The starting design is a 124-residue nanobody that rests all three CDR loops on a patch of loops and helices in its target, the S-adenosylmethionine decarboxylase proenzyme of an unclassified Candidatus Omnitrophota.

Target sequence: MNNFHAQNNQAFGYQLLLDLYGCREGVCDDLTLCYQFLDDAVATLGMEKQSPPNIFRSDEVRFPDKAGLSGWVPLIESSIVIHTLTPKNFISIDVYCCRNFDVQKAKQKCHQYFAPERMDEQFIVRGIDYYRSDTNYHTLVVDRADTRAPEITINPKKDQFTLH

Starting design: AVQLQASGGGFVQPGGSLRLSCAASGFTDPILFMGWFRQAPGKEREFVSYISLISGKTYYADSVKGRFTISRDNSKNTVYLQMNSLRAEDTATYYCAKDIVVSARGYRERAAYWGQGTQVTVSS

Co-folded model of the target and the binder:
């Protein structure tokens, strides 16, 4: 059902979600280490920063069950985010990029810095139709004299989205 | 060649002091953590101490807290273990290691790499 133009099969963005359980003792409250992780991860993945990493310690006096760090580095191509929860020795990491990136290298950096006993992974493809859609300009395309303008539709069957 | 070169072991009387050093060379990736394990004859290897080369944060096994101090010289990729108030039970082969992992529930330790040991003998 999807009449893809060949060059429009790419998705807009790729997001890696990592949940790190049982991390190396002390890393969840080590601000300097977590800052360096953000900087190093950007370089390792070949990404480009828009600004230096920003990282903040939570207010553990007012919110002791949320003790930890929250950090972010904005990229030309999106962002990397880290949240640490010291009471549970838990870290969540989001890597979002508008081009594909080496998932194995990202995971290896997490192991190097945080040495989790378990790392749960999800990988999400976003904006599947972003590059397909001359139909995002459908008002202008439909109003033209060219009545044979391409129409792009998405078949809900999963097998018709398989990437090669 | 990749090496962790430990030195500074020796013979000392109880209550004495020794300083161990460990220099790292030949590694292509940055070294993030370095430290020490020890193994006495007939016993399992046990964690002693490690330090983050990034932040300088230090970690110690309970059995050595207050007596041992780990430190670093990043310009030489070198860590030191100052051992004071030595006891007979500190007698062991001391191994330098990198990428040390200690579990949050205890000192269940691993390291990605360690070198040859240096002997520390504490006896009257």
């Amino acid at each position: 059902m999807n009449n893809f133009h060949a060059q429009n099969n790419q998705a807009f963005g790729y997001q890696l979600l990592l949940d790190l359980y049982g991390c190396r003792e002390g890393v969840c409250d080590d601000l300097t280490l977590c800052y360096q992780f953000l900087d190093d991860a950007v370089a390792t993945l070949g990404m480009e920063k828009q600004s230096p990493p920003n990282i903040f310690r939570s207010d553990e006096v007012r919110f002791p069950d949320k003790a930890g760090l929250s950090g972010w580095v904005p990229l030309i191509e999106s962002s990397i985010v880290i949240h640490t929860l010291t009471p549970k020795n838990f870290i969540s990491i989001d890597v979002y990029c508008c081009r594909n990136f080496d998932v194995q290298k990202a995971k290896q950096k997490c192991h190097q810095y945080f040495a989790p006993e378990r790392m749960d992974e999800q990988f999400i493809v976003r904006g599947i139709d972003y590059y397909r859609s001359d139909t995002n300009y459908h008002t202008l395309v439909v109003d033209r004299a060219d009545t044979r303008a391409p129409e792009i539709t998405i078949n809900p069957k999963k097998d018709q989205f398989t990437l090669h | 060649a990749v090496q962790l070169q430990a030195s500074g072991g020796g013979f000392v009387q109880p209550g004495g002091s020794l300083r161990l050093s460990c220099a790292a060379s030949g590694f292509t990736d940055p070294i993030l953590f370095m430290g020490w394990f020890r193994q006495a004859p007939g016993k399992e290897r046990e964690f002693v101490s490690y330090i983050s080369l990034i932040s300088g944060k230090t970690y110690y096994a309970d059995s050595v807290k207050g007596r041992f101090t780990i430190s670093r010289d990043n310009s030489k990729n070198t860590v030191y273990l100052q051992m004071n108030s030595l006891r007979a039970e500190d007698t062991a082969t001391y191994y330098c290691a990198k990428d040390i992992v200690v579990s949050a529930r205890g000192y269940r330790e691993r390291a990605a790499y360690w070198g040859q040991g240096t002997q520390v003998t504490v006896s009257s």

All structures and outcomes here are computed predictions, not measurements. Residues are numbered sequentially along each chain, without an antibody numbering scheme.

In CDR1, L32 lies against target Q112 and Y113, and F33 against target R24 and L33. Around CDR2, Y50 hydrogen-bonds to the backbone of target E25, S55 hydrogen-bonds to target D30, and K57 forms a salt bridge with target D29. Binder I54 covers a target helix at T32, L33 and Q36, while binder Y59 leans on target G26. In CDR3, the backbones of I100 and V102 hydrogen-bond to target R24 and E25 respectively, and V101 touches target A115.

The first step is S103N, and predicted binding holds. This CDR3 serine only grazes target E25 and E117, whereas the longer asparagine hydrogen-bonds to the backbone of target G22 and rests on E117. The new bond may merely repay the cost of taking polar groups out of water. The starting design remains the baseline, the best design so far, on which each step builds.

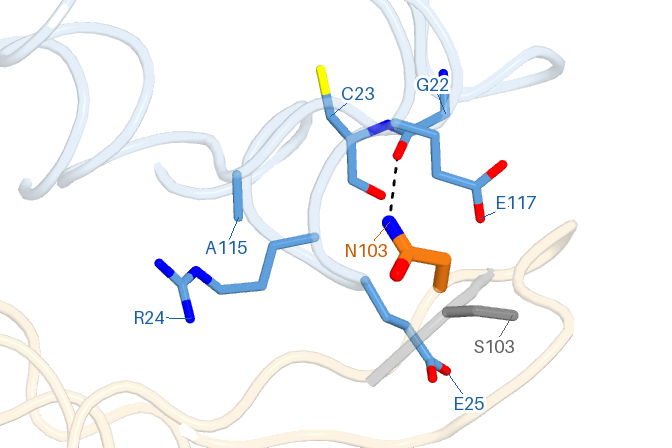
S103N near target G22, E25 and E117, with the old side chain gray, the new one orange and target residues blue. These views use one predicted model apiece and draw its polar contacts as dashes; the discussion ignores those that don't recur across predictions.

Introduced into the baseline, F33W+S55K produces a large loss in predicted binding. Binder F33 normally fits against target R24 and L33, and S55 bonds to target D30 beside T32. The variant cannot be placed reliably, so its contacts are unknown. Tryptophan may be too bulky, or lysine too long to replace a short hydrogen bond. Neither edit is kept.

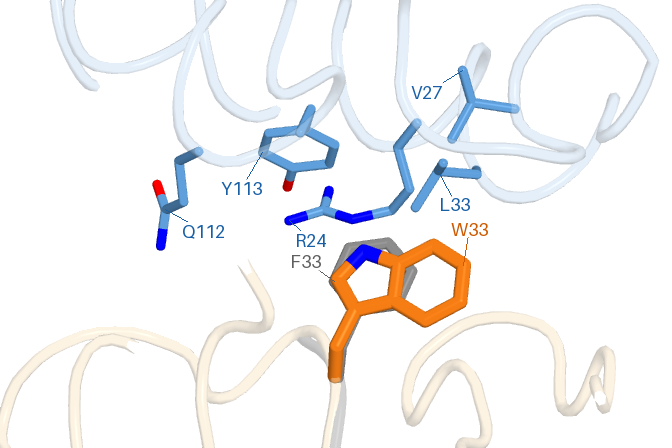
F33W overlaid on the earlier pose, among target R24, V27, L33 and Y113.

When S52I is introduced, predicted binding improves. The CDR2 serine scarcely reaches target D30 and L33, but isoleucine packs against that leucine. Binder F33 also gains contact with target V27 and Y113, and V102 with target E25. A nonpolar side chain probably fills a gap here and helps its neighbours settle. S52I joins the baseline.

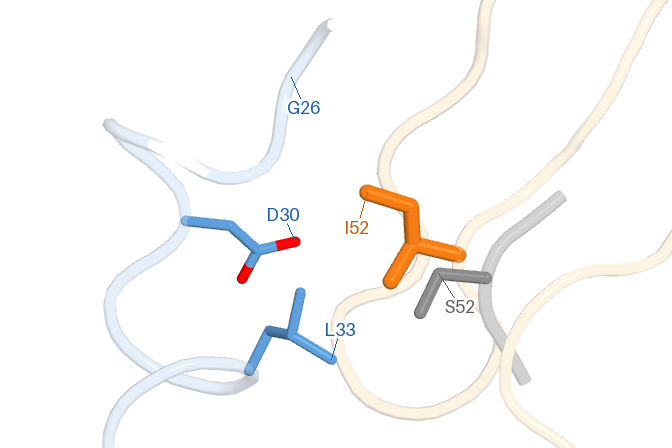
S52I beside target G26, D30 and L33.

The computed verdict on S55N+V102T is strongly detrimental. In the baseline, S55 bonds to target D30, while V102 pairs backbone to backbone with target E25 and packs against it. No dependable pose emerges for the variant. Both edits look mild, but asparagine changes the reach of a hydrogen bond and threonine puts a hydroxyl into a packing surface, so either could be responsible. Both are dropped.

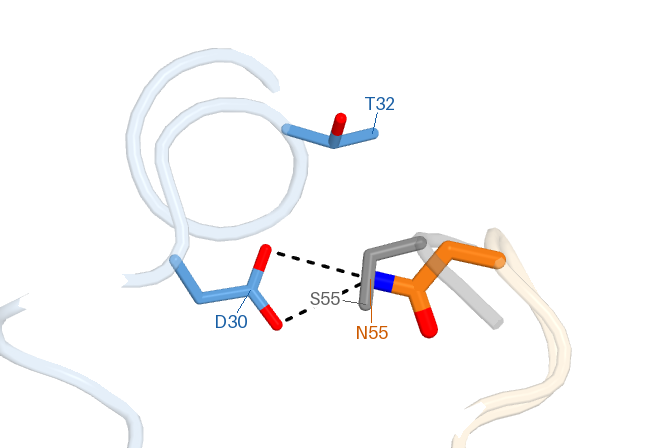
S55N beside target D30 and T32.

Predicted affinity for L32W+V101Y is essentially unaltered. In CDR1, tryptophan keeps the leucine's contact with target Y113 but gives up Q112, which binder P30 picks up. In CDR3, tyrosine trades target A115 for packing on R24 and E117, with hydrogen bonds to E117 and the G22 backbone. The larger rings are tolerated together, but the added contacts bring no net gain, and the baseline stands.

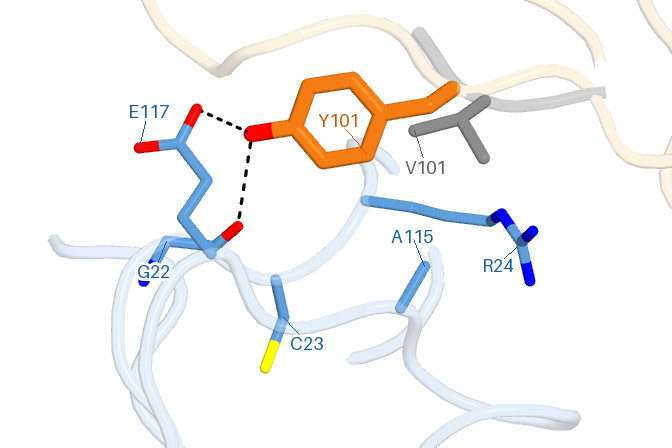
V101Y among target G22, R24, A115 and E117.

For Y50R+K57Y, the modelled strength of binding shrinks sharply. Binder Y50 ordinarily bonds to the backbone of target E25, and K57 holds target D29 through both a salt bridge and a bond to its backbone. The variant's position is uncertain. Replacing two polar anchors at once may be too much, though their shares cannot be separated. The pair is discarded.

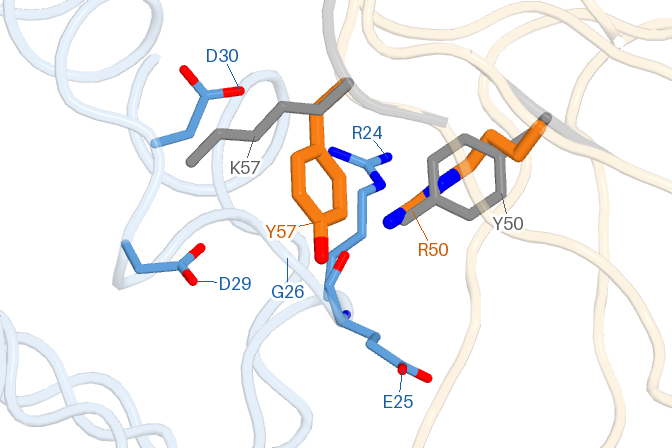
Y50R+K57Y overlaid on the earlier pose, near target E25, G26, D29 and D30.

Predicted binding with A104R+G106R improves. Where A104 only brushes target E25 and N89, arginine forms a salt bridge with E25 and hydrogen-bonds to the backbone of target T86 and P87. Its long, positive side chain suits an acid lying near backbone carbonyls. Position 106, also in CDR3, has no lasting contact before or after, so R104 is the likelier contributor, although it is not tested alone. Both edits enter the baseline.

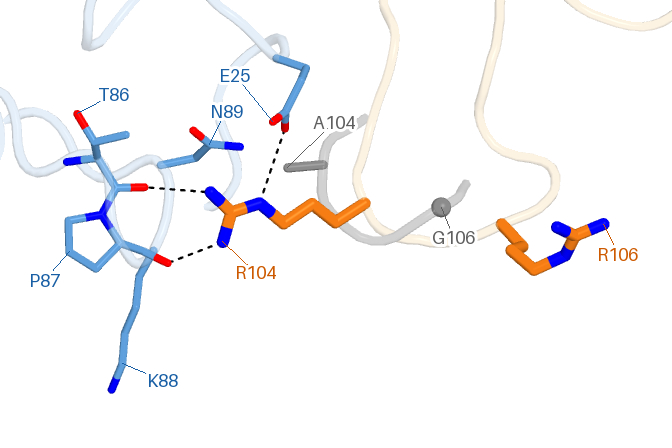
A104R+G106R with target E25, T86, P87 and N89.

Adding I100Y+V102F+R110G produces a steep loss in predicted binding. Binder I100 and V102 supply CDR3's backbone bonds to target R24 and E25, while R110 hardly meets target A115. With no trustworthy pose to inspect, one can only infer that the rings crowd this close approach or that glycine loosens the loop. The baseline is unchanged.

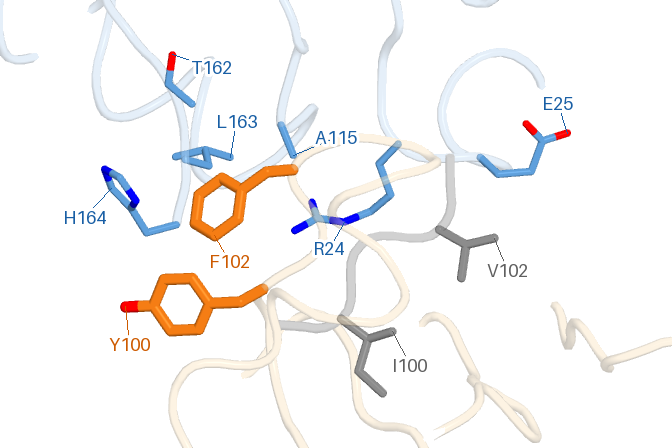
I100Y+V102F overlaid on the earlier pose, with target R24, E25 and A115 among the residues drawn.

When F33S+Y59Q is introduced, modelled binding declines greatly. By now F33 nestles among target R24, V27, L33 and Y113, and Y59 covers target G26. The variant finds no clear placement, plausibly because smaller polar side chains cannot replace those broad aromatic surfaces. Both rings stay.

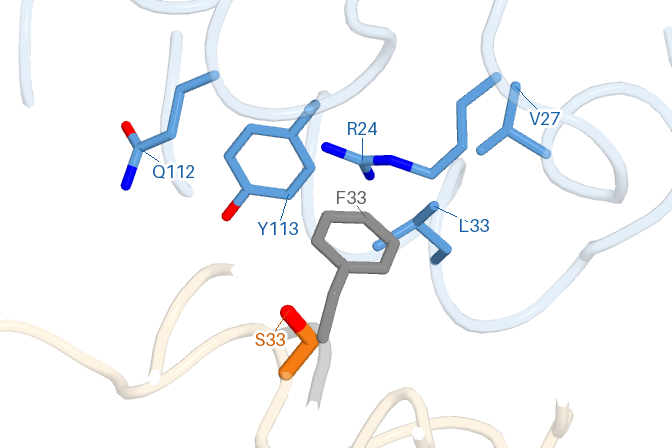
F33S among target R24, V27, L33 and Y113.

For K57N+R104Y+A111H, the computed verdict is heavily detrimental. The edits remove the charges that pair K57 with target D29 and R104 with target E25, while A111 in CDR3 has no stable contact to lose. The new arrangement is unresolved. Losing the arginine's links to target E25, T86 and P87 is one possible cause, but this step cannot assign blame. None of the edits is kept.

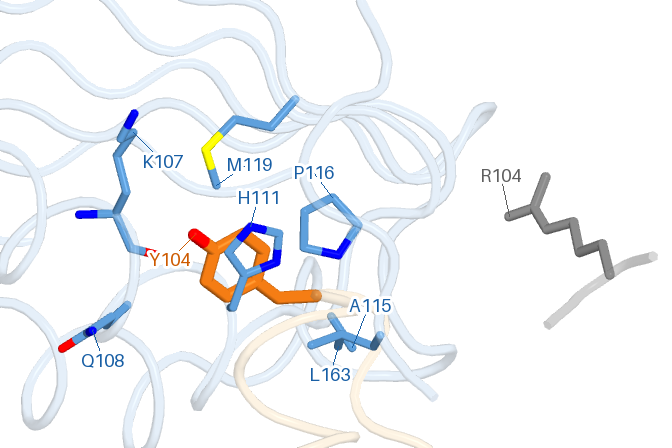
R104Y overlaid on the earlier pose, with target K107, Q108, H111 and A115 among the residues drawn.

Expected affinity for L32K+Y50L+S55Y is severely compromised. Lysine brings charge to where L32 meets target Q112 and Y113, leucine lacks the hydroxyl that Y50 can offer the target E25 backbone, and tyrosine is far larger than the serine beside target D30. Any of these could matter, and no reliable pose distinguishes them. All are set aside.

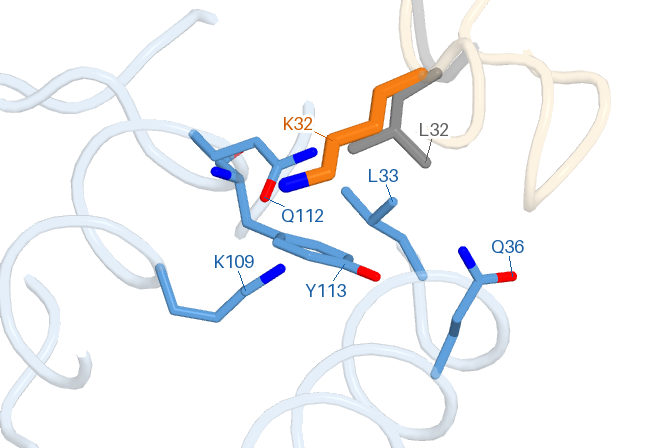
L32K overlaid on the earlier pose, near target K109, Q112 and Y113.

For Y59N+I100E+R110W, predicted binding strength shrinks markedly. Binder N59 gives up target G26 and only skims E25, E100 loses the backbone bond to target R24, and W110 loses a faint contact with target A115. The whole binder shifts: Y50 meets target R24, K57 moves from target D30 toward G26, and F33 leaves target L33. The disturbance thus spreads beyond the edited sites, and the baseline is retained.

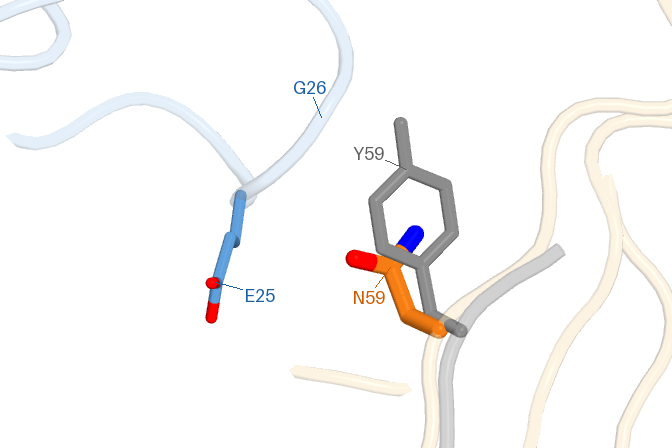
Y59N beside target E25 and G26.

Modelled binding with K57R+V101W+R104L worsens greatly. In the baseline these positions meet target D29, A115 and E25 respectively, but the variant has no well-defined pose. Position 57 keeps its charge, and position 101 has already accepted a ring. Suspicion therefore leans toward leucine, which cannot make R104's polar bonds, though the other edits are not cleared. Nothing carries forward.

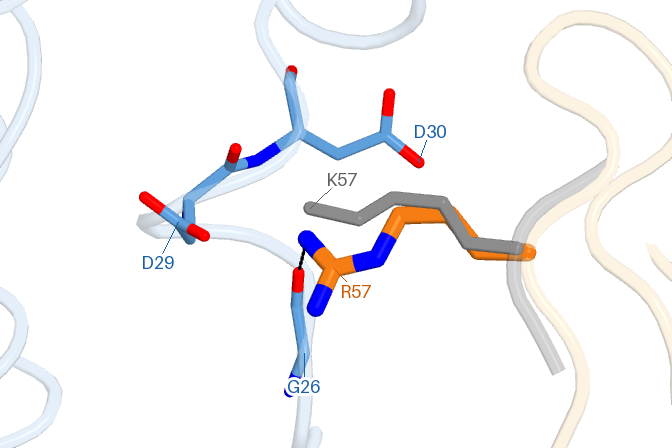
K57R near target G26, D29 and D30.

Introduced into the baseline, I54V+K57N+Y107G produces a gain in predicted binding. The smaller V54 still covers target T32, L33 and Q36. Binder N57 exchanges the lysine's bonds to target D29 for a hydrogen bond to D30, and position 107 in CDR3 has no persistent contact either way. These contacts do not readily explain the gain. They do suggest that the D29 salt bridge is dispensable, and that K57N was probably not the main trouble in K57N+R104Y+A111H. All three edits are adopted.

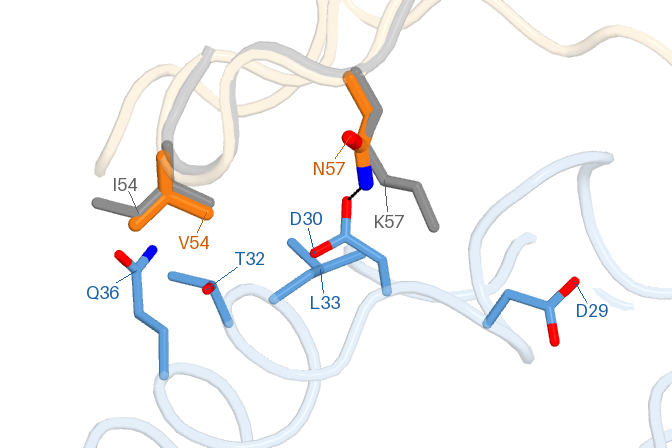
I54V+K57N with target D29, D30, T32, L33 and Q36.

When I100Y is introduced alone, predicted binding declines steeply. The backbone bond to target R24 disappears, and tyrosine finds no steady partner. Binder V101 also loses its packing on target R24, V102 its backbone bond with target E25, and F33 its contact with target Y113. A residue that binds through its backbone can still depend on its side chain, here probably to position the loop. This edit might also account for the loss with I100Y+V102F+R110G, and it is rejected.

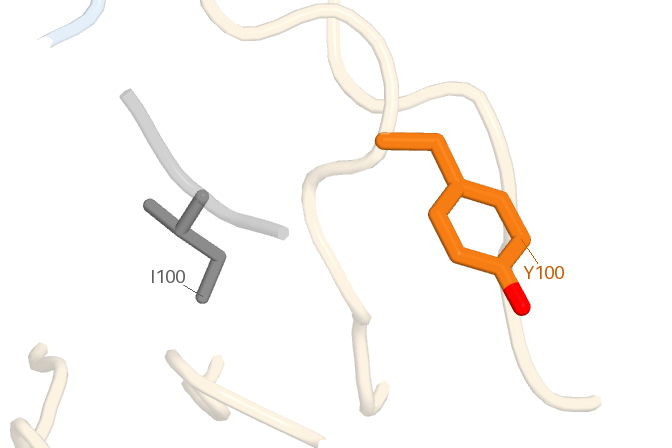
I100Y with the old binder overlaid on the new pose and no target residue near enough to draw.

The best design overall carries S52I+I54V+K57N+A104R+G106R+Y107G. It is predicted to bind far better than the start, with a confidently modelled interface in which binder S103 also hydrogen-bonds to target E117 and binder R105 forms a salt bridge with it.

Final design: AVQLQASGGGFVQPGGSLRLSCAASGFTDPILFMGWFRQAPGKEREFVSYIILVSGNTYYADSVKGRFTISRDNSKNTVYLQMNSLRAEDTATYYCAKDIVVSRRRGRERAAYWGQGTQVTVSS

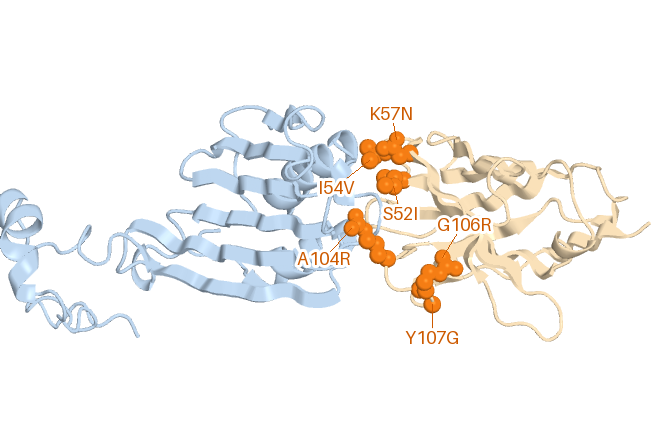
The whole final complex, with the target pale blue, the binder pale orange and side chains that differ from the start as orange spheres.

The predictions favor a binder that surrounds target L33 with nonpolar side chains: phenylalanine at 33, isoleucine at 52 and a compact branched residue at 54. Of the gains, only that from S52I is isolated. Along the target's loop from R24 to D30, they favor close backbone contact from I100 and V102, tyrosines at 50 and 59, and short hydrogen-bonding side chains at 55 and 57 facing target D30. Arginine suits binder position 104, where it can reach both target E25 and the backbone of T86 and P87.

Binder positions 32, 101 and 103 accept some larger side chains without predicted benefit. The clearest edit to avoid is tyrosine at 100. Replacing binder F33, Y50, S55, Y59, V102 or R104 also looks risky, though that evidence comes only from combined edits.